# Side-chain swaps in a minibinder against an Fe-S metabolism associated domain protein

The target is an Fe-S metabolism associated domain protein from Microbacteriaceae.

Target sequence: MEECQSPVFMFVEVVDGDVHVHAQAPAEAPTSRGFASILAQGLEGLPAEEVLAVPDDYPSTIGLDAAVSPLRMRGMTAMLGRVKRQVRERLAG

Starting minibinder: SEKEAAKLFAAIVKGDEEKKDELKELFKKNGQSWLFNIFSVFLKLRKENGDEEADEFLAAFAAAAEQ

Predicted complex (target, then binder):
Amino acid sequence: MEECQSPVFMFVEVVDGDVHVHAQAPAEAPTSRGFASILAQGLEGLPAEEVLAVPDDYPSTIGLDAAVSPLRMRGMTAMLGRVKRQVRERLAG
Amino acid sequence: SEKEAAKLFAAIVKGDEEKKDELKELFKKNGQSWLFNIFSVFLKLRKENGDEEADEFLAAFAAAAEQ
């Protein structure tokens, strides 16, 4: 079913080719809020091409599967997919 | 090289923040600024807040880099 079940709202802008990410989560979901904020800060201001080039499975690429649960890994992966989808939509517009 | 990056990761995690600029430039040359940025966020969370989740992430990140 939907891989991203986290109640995280992500809003992405592309301004002069640079990506800006805004992420919000409900207070009772602090784990999702933390990772969304980390991803938003990590991608903030980067060229759209670089953001789209981030591996879709980046948490596994950097070895986090040894330290975090599969549920967290799927949430992190889903958040990147949402960012990339919005970047592509902004570029298509 | 990847081995050089792994040494820089480990040193920075252990507190050698002088190596951050070297690592940043290495990743920038490879088009991987996103990776350095995420790493830097975790370093900030640990430094500013004593964040235990950041400690666990940095330990896992450093271990993965050594492989």

All structures and binding outcomes here are predictions, with no experimental measurements behind them.

## Trial 1: Trp34Gln

Binder Trp34 lies against target Val54, Pro55, Tyr58 and Ile62, and its backbone hydrogen-bonds to Glu50. It would seem that Trp34Gln leaves predicted affinity far lower. The variant cannot be placed reliably, perhaps because polar glutamine cannot cover this hydrophobic patch.

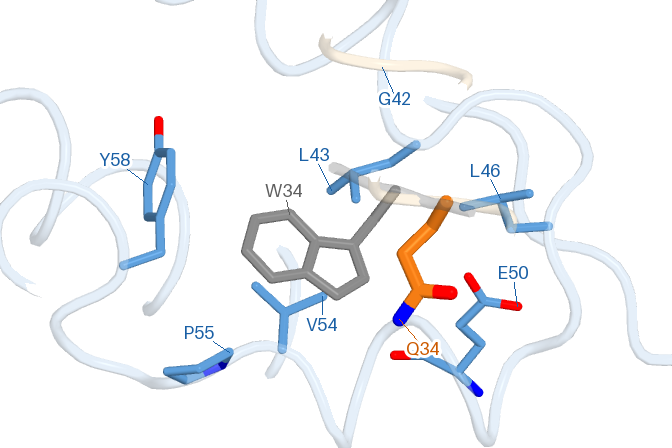
Trp34Gln overlaid on the earlier pose, with the old side chain gray, the new one orange, and target residues including Val54 and Tyr58 blue. These views use one predicted model apiece and draw its polar contacts as dashes; the text counts only contacts that most of the models share.

## Trial 2: Asn37His

Binder Asn37 rests on target Gly42 and hydrogen-bonds to its backbone. In a word, the prediction for Asn37His is worse, and by a wide margin. No dependable binding mode emerges; the ring may be too bulky so near the target's main chain.

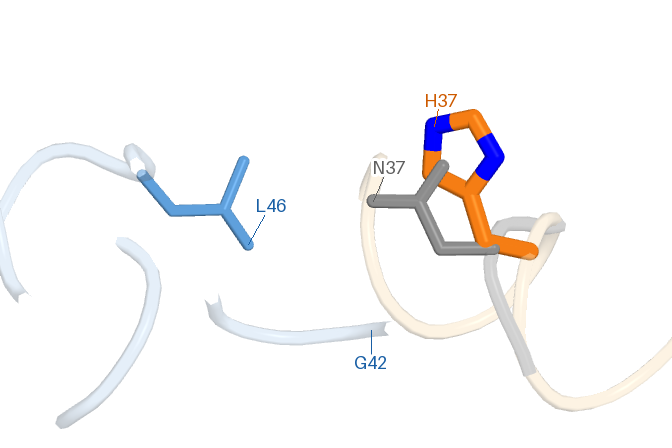
Asn37His beside target Gly42 and Leu46.

## Trial 3: Trp34Ile

Isoleucine replaces the binder tryptophan that covers target Val54, Pro55, Tyr58 and Ile62. The model output for Trp34Ile is severely impaired binding. The binder's placement becomes uncertain, suggesting that hydrophobicity without the indole's breadth is insufficient.

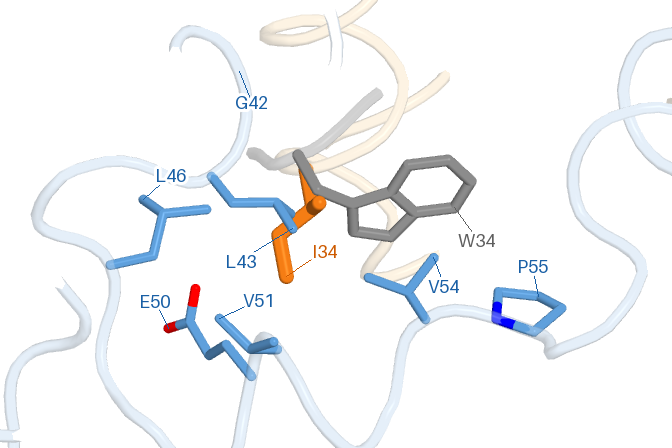
Trp34Ile near target Leu43, Val54 and Pro55.

## Trial 4: Glu56Ala, Phe57Met and Ala64Lys

On binder helix 4, Glu56 has no steady partner, Phe57 meets target Leu64, and Ala64 grazes target Ile62 and Gly63. Benchmarked against the starting design, the triple swap ranks higher for predicted binding and becomes the working design.

Ala56 brushes target Ala67, Met57 reaches Phe35 as well as Leu64, and Lys64 settles against Ile62 and Gly63. Long, flexible side chains may fit this surface better, but no single swap can take the credit.

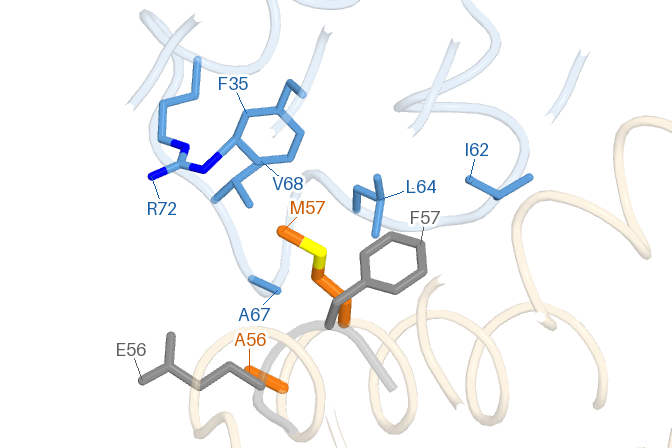
Phe57Met and Glu56Ala with target Phe35, Leu64 and Ala67.

## Trial 5: Gln32Thr

Gln32, on binder helix 3, only skims target Glu50. In this binder, Gln32Thr is predicted to reduce binding sharply. No reliable complex results, which so slight a contact does not explain; β-branched threonine may disturb the helix.

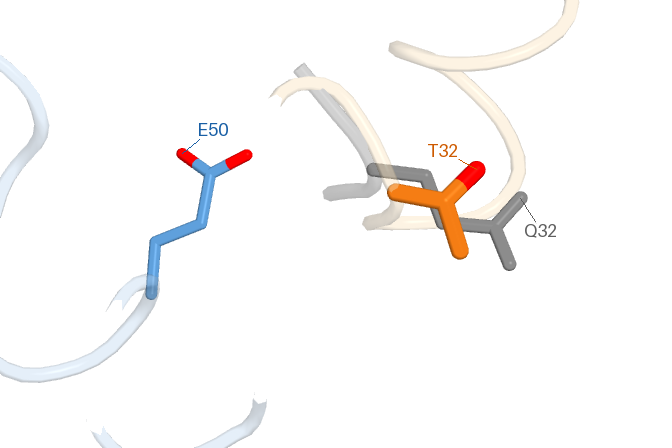
Gln32Thr near target Glu50.

## Trial 6: Trp34Ile

Trp34Ile returns in the updated working design, where binder Trp34 still contacts target Glu50, Val54, Pro55, Tyr58 and Ile62. The computed affinity marks a decline from the working design.

Ile34 meets target Leu43, Val54 and Tyr58, but loses Pro55, Ile62 and the backbone bond to Glu50. Contacts elsewhere shift both ways, and gains such as binder Leu35 reaching target Tyr58 apparently cannot replace the indole.

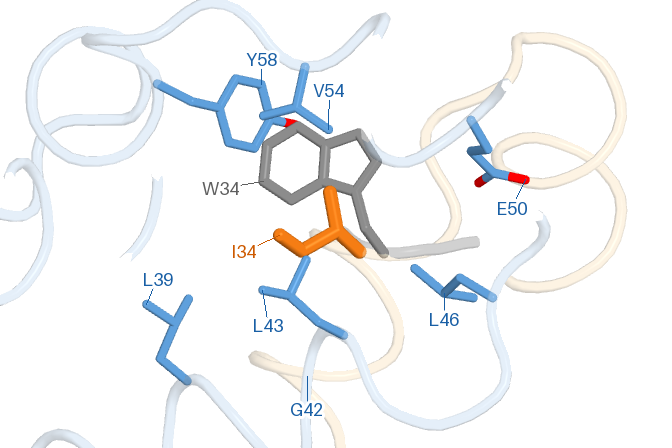
Trp34Ile among target Leu43, Val54 and Tyr58.

## Trial 7: Ala60Arg

Binder Ala60 lightly contacts target Ile62, Gly63, Ala66 and Ala67. Ala60Arg would seem to leave modelled affinity lower. Arginine grazes only Gly63 and Ala66, while binder Leu35 and Lys64 lose their packing against the target. The larger residue probably pushes the surfaces apart.

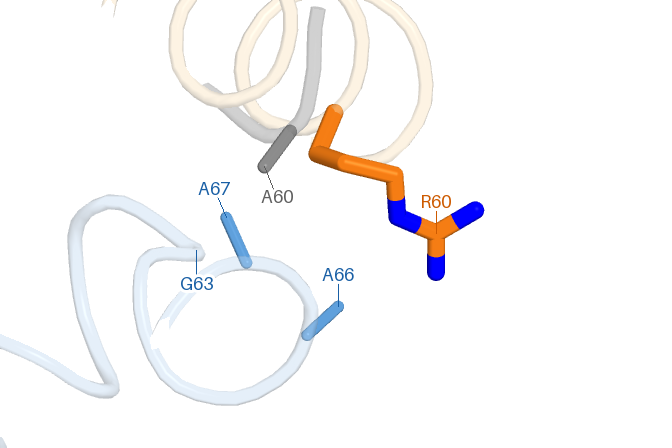
Ala60Arg facing target Gly63, Ala66 and Ala67.

## Trial 8: Phe61Met

Phe61, on binder helix 4, leans on target Ile62. Summed up in a word, the prediction for Phe61Met is better, and the swap joins the working design. Methionine keeps Ile62 and adds target Leu64, plausibly because it bends where a rigid ring cannot.

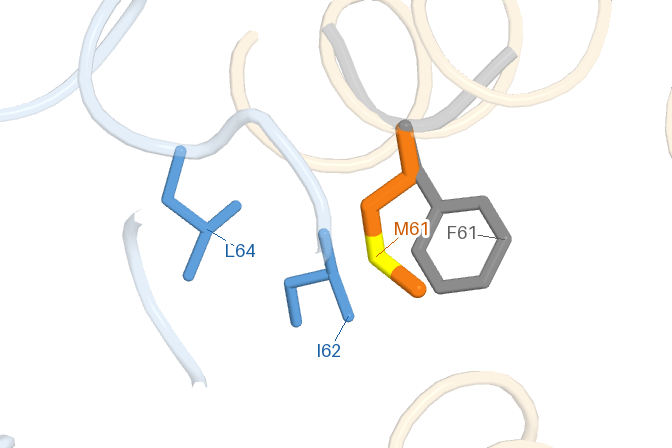
Phe61Met beside target Ile62 and Leu64.

## Trial 9: Asn37Ser

Serine replaces binder Asn37, the hydrogen-bond partner of the target's Gly42 backbone. For Asn37Ser, the model reports greatly impaired binding. Serine still touches Gly42 but makes no hydrogen bond, probably being too short. Together with the histidine result, this suggests a need for asparagine's particular geometry.

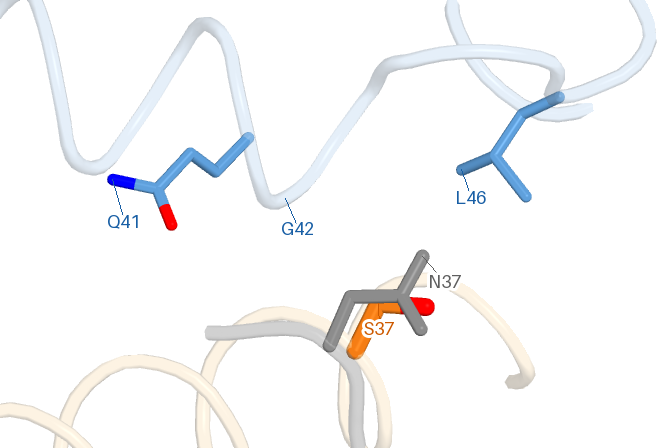
Asn37Ser with target Gln41, Gly42 and Leu46.

## Trial 10: Leu35Ile

Leu35, on binder helix 3, sits against target Ile62. Set against the working design, Leu35Ile ranks far higher for predicted binding and is carried forward. Ile35 keeps the same partner, and binder Ile38 now reaches target Ile62 too. The altered branching may tighten this hydrophobic cluster, although the contact change is modest for so large a gain.

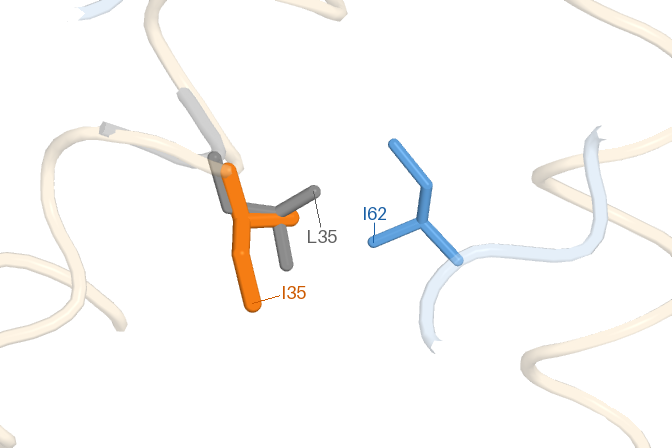
Leu35Ile beside target Ile62.

## Trial 11: Leu45Ile

Binder Leu45 makes glancing contact with target Ile38. In this binder, Leu45Ile is not expected to alter binding appreciably, so leucine stays. Isoleucine lies more fully against target Ile38, but that extra packing seems to matter little.

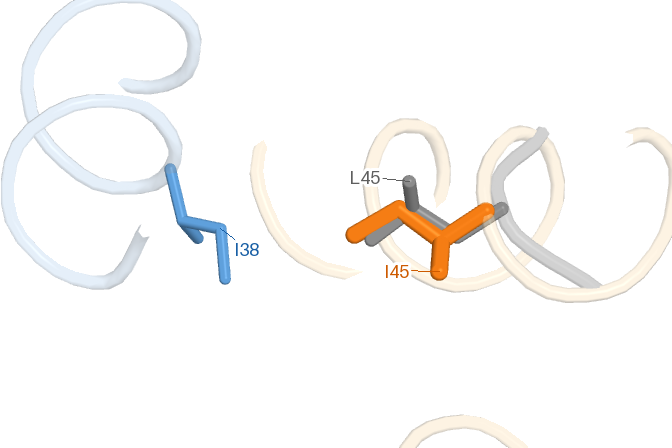
Leu45Ile beside target Ile38.

## Trial 12: Met57Leu

Binder Met57 by now touches target Phe35, Leu64, Ala67 and Val68. Computed affinity for Met57Leu shows no real departure from the working design, which keeps methionine. Leucine retains only Phe35, so the other contacts may be dispensable.

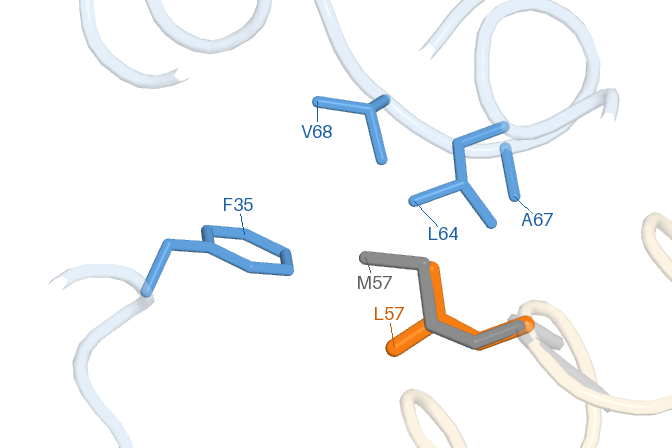
Met57Leu with target Phe35, Leu64, Ala67 and Val68.

## Trial 13: Met61Asn

Binder Met61 spans target Ile62 and Leu64. It would seem that Met61Asn leaves predicted affinity much lower. Asparagine trades that packing for a hydrogen bond to the Ile62 backbone, and binder Ile35, Ile38 and Lys64 also lose Ile62. A polar bond apparently cannot compensate for a loosened hydrophobic cluster.

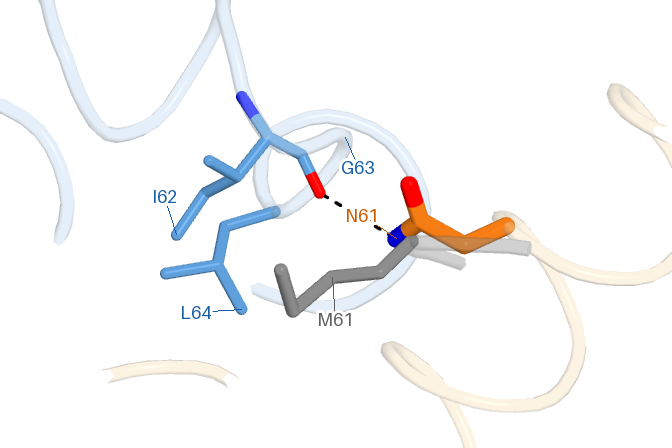
Met61Asn near target Ile62, Gly63 and Leu64.

## Trial 14: Ile35Thr, Phe42Leu and Leu45Asn

Binder Ile35 contacts target Ile62, Phe42 bridges target Ile38 and Leu64, and Leu45 skims target Ile38. Put briefly, the prediction for these swaps is far worse.

Thr35 hydrogen-bonds to target Tyr58, Leu42 keeps only target Ile38, and Asn45 remains marginal. Binder Trp34 and Ile38 lose Ile62, and Trp34 loses its bond to Glu50. Weaker hydrophobic packing is a likely cause, though the swaps cannot be separated.

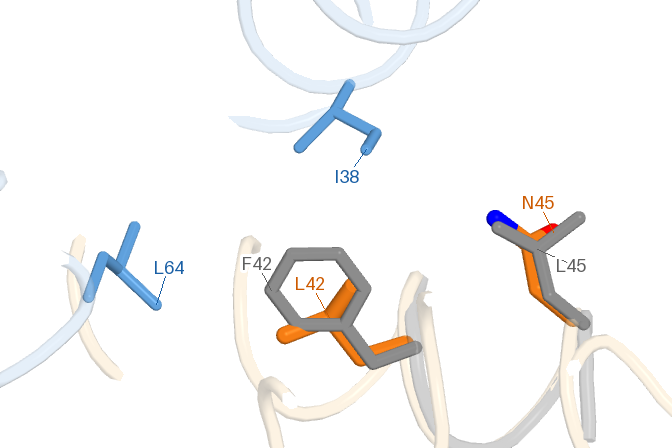
Phe42Leu and Leu45Asn with target Ile38 and Leu64.

## Trial 15: Val41Leu, Ala56Leu and Met61Leu

Binder Val41 meets target Ile38 and Gln41, Ala56 brushes target Ala67, and Met61 covers target Ile62 and Leu64. The model output for the three swaps is heavily impaired binding.

Each leucine keeps its predecessor's partners. Binder Phe42 loses target Leu64, while binder Ser33 and Ile38 gain target Leu46 and Ile38, respectively. These shifts do not readily explain the loss.

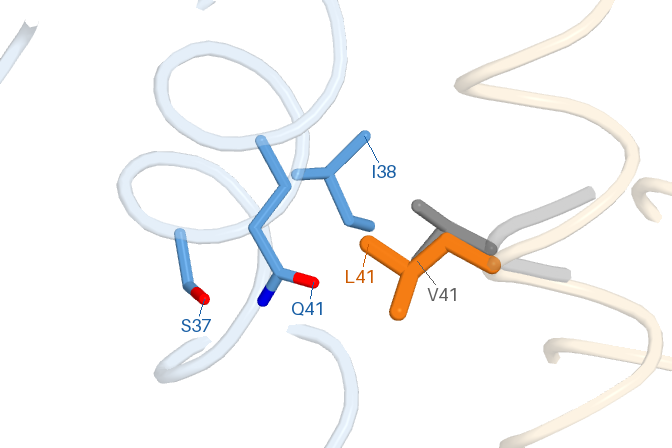
Val41Leu near target Ser37, Ile38 and Gln41.

## Trial 16: Trp34Gln, Asn37Lys and Val41Tyr

Binder Trp34 covers the patch around target Tyr58, Asn37 bonds to target Gly42, and Val41 touches target Ile38 and Gln41. Benchmarked against the working design, this variant ranks far lower for predicted binding. It has no trustworthy placement, consistent with Trp34Gln alone, although the other swaps may contribute.

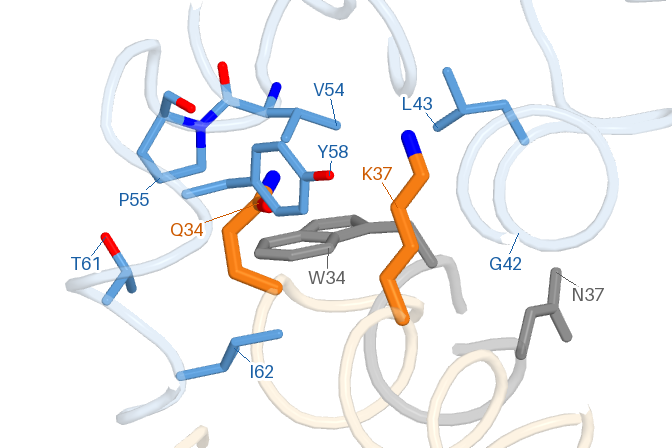
Trp34Gln and Asn37Lys overlaid on the earlier pose, with target Gly42, Val54 and Tyr58.

## Trial 17: Val41Pro

Val41 faces target Ile38 and Gln41 from within binder helix 3. In this binder, Val41Pro greatly reduces modelled binding. No convincing complex emerges, probably because proline lacks a backbone amide hydrogen and distorts the helix carrying much of the interface.

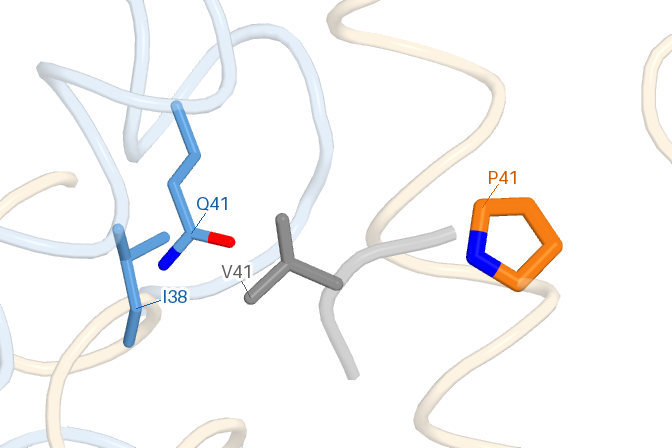
Val41Pro overlaid on the earlier pose, with target Ile38 and Gln41.

## The final design and the target's preferences

The best design carries Leu35Ile, Glu56Ala, Phe57Met, Phe61Met and Ala64Lys. It is predicted to bind far better than the start, through a confidently modelled interface.

Final sequence: SEKEAAKLFAAIVKGDEEKKDELKELFKKNGQSWIFNIFSVFLKLRKENGDEEADAMLAAMAAKAEQ

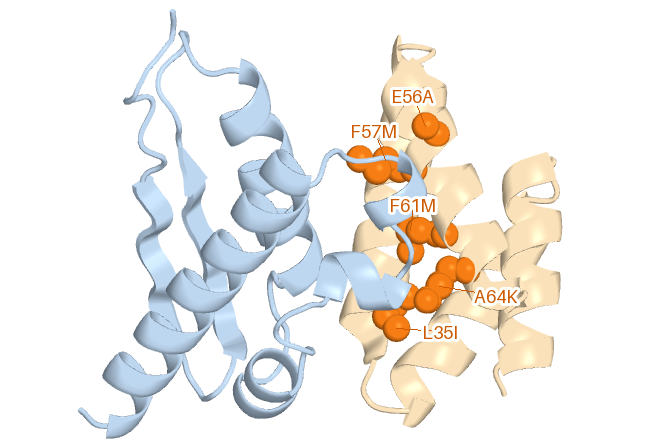
The final complex, with the target pale blue, the binder pale orange, and side chains that differ from the start as orange spheres.

The predictions favor a closely fitted hydrophobic cluster around target Ile62 and Leu64. Binder position 35 does best with isoleucine and position 61 with flexible methionine, supported by binder Ile38, Phe42 and Lys64. They also favor tryptophan's broad ring at binder position 34, over target Val54, Pro55 and Tyr58, and asparagine at 37, bonded to the target's Gly42 backbone. Binder Val41 covers target Ile38 and Gln41. Binder Ser33 hydrogen-bonds through its backbone to target Glu50, and binder Glu53 forms a salt bridge with target Arg72, though neither is tested by a swap.

Binder position 45 accepts leucine or isoleucine, and 57 methionine or leucine. The predictions argue against shrinking Trp34, replacing Asn37, or making the hydrophobic cluster polar, even for a new hydrogen bond. They also disfavor threonine at 32, proline at 41, and bulky arginine in place of the small alanine at 60.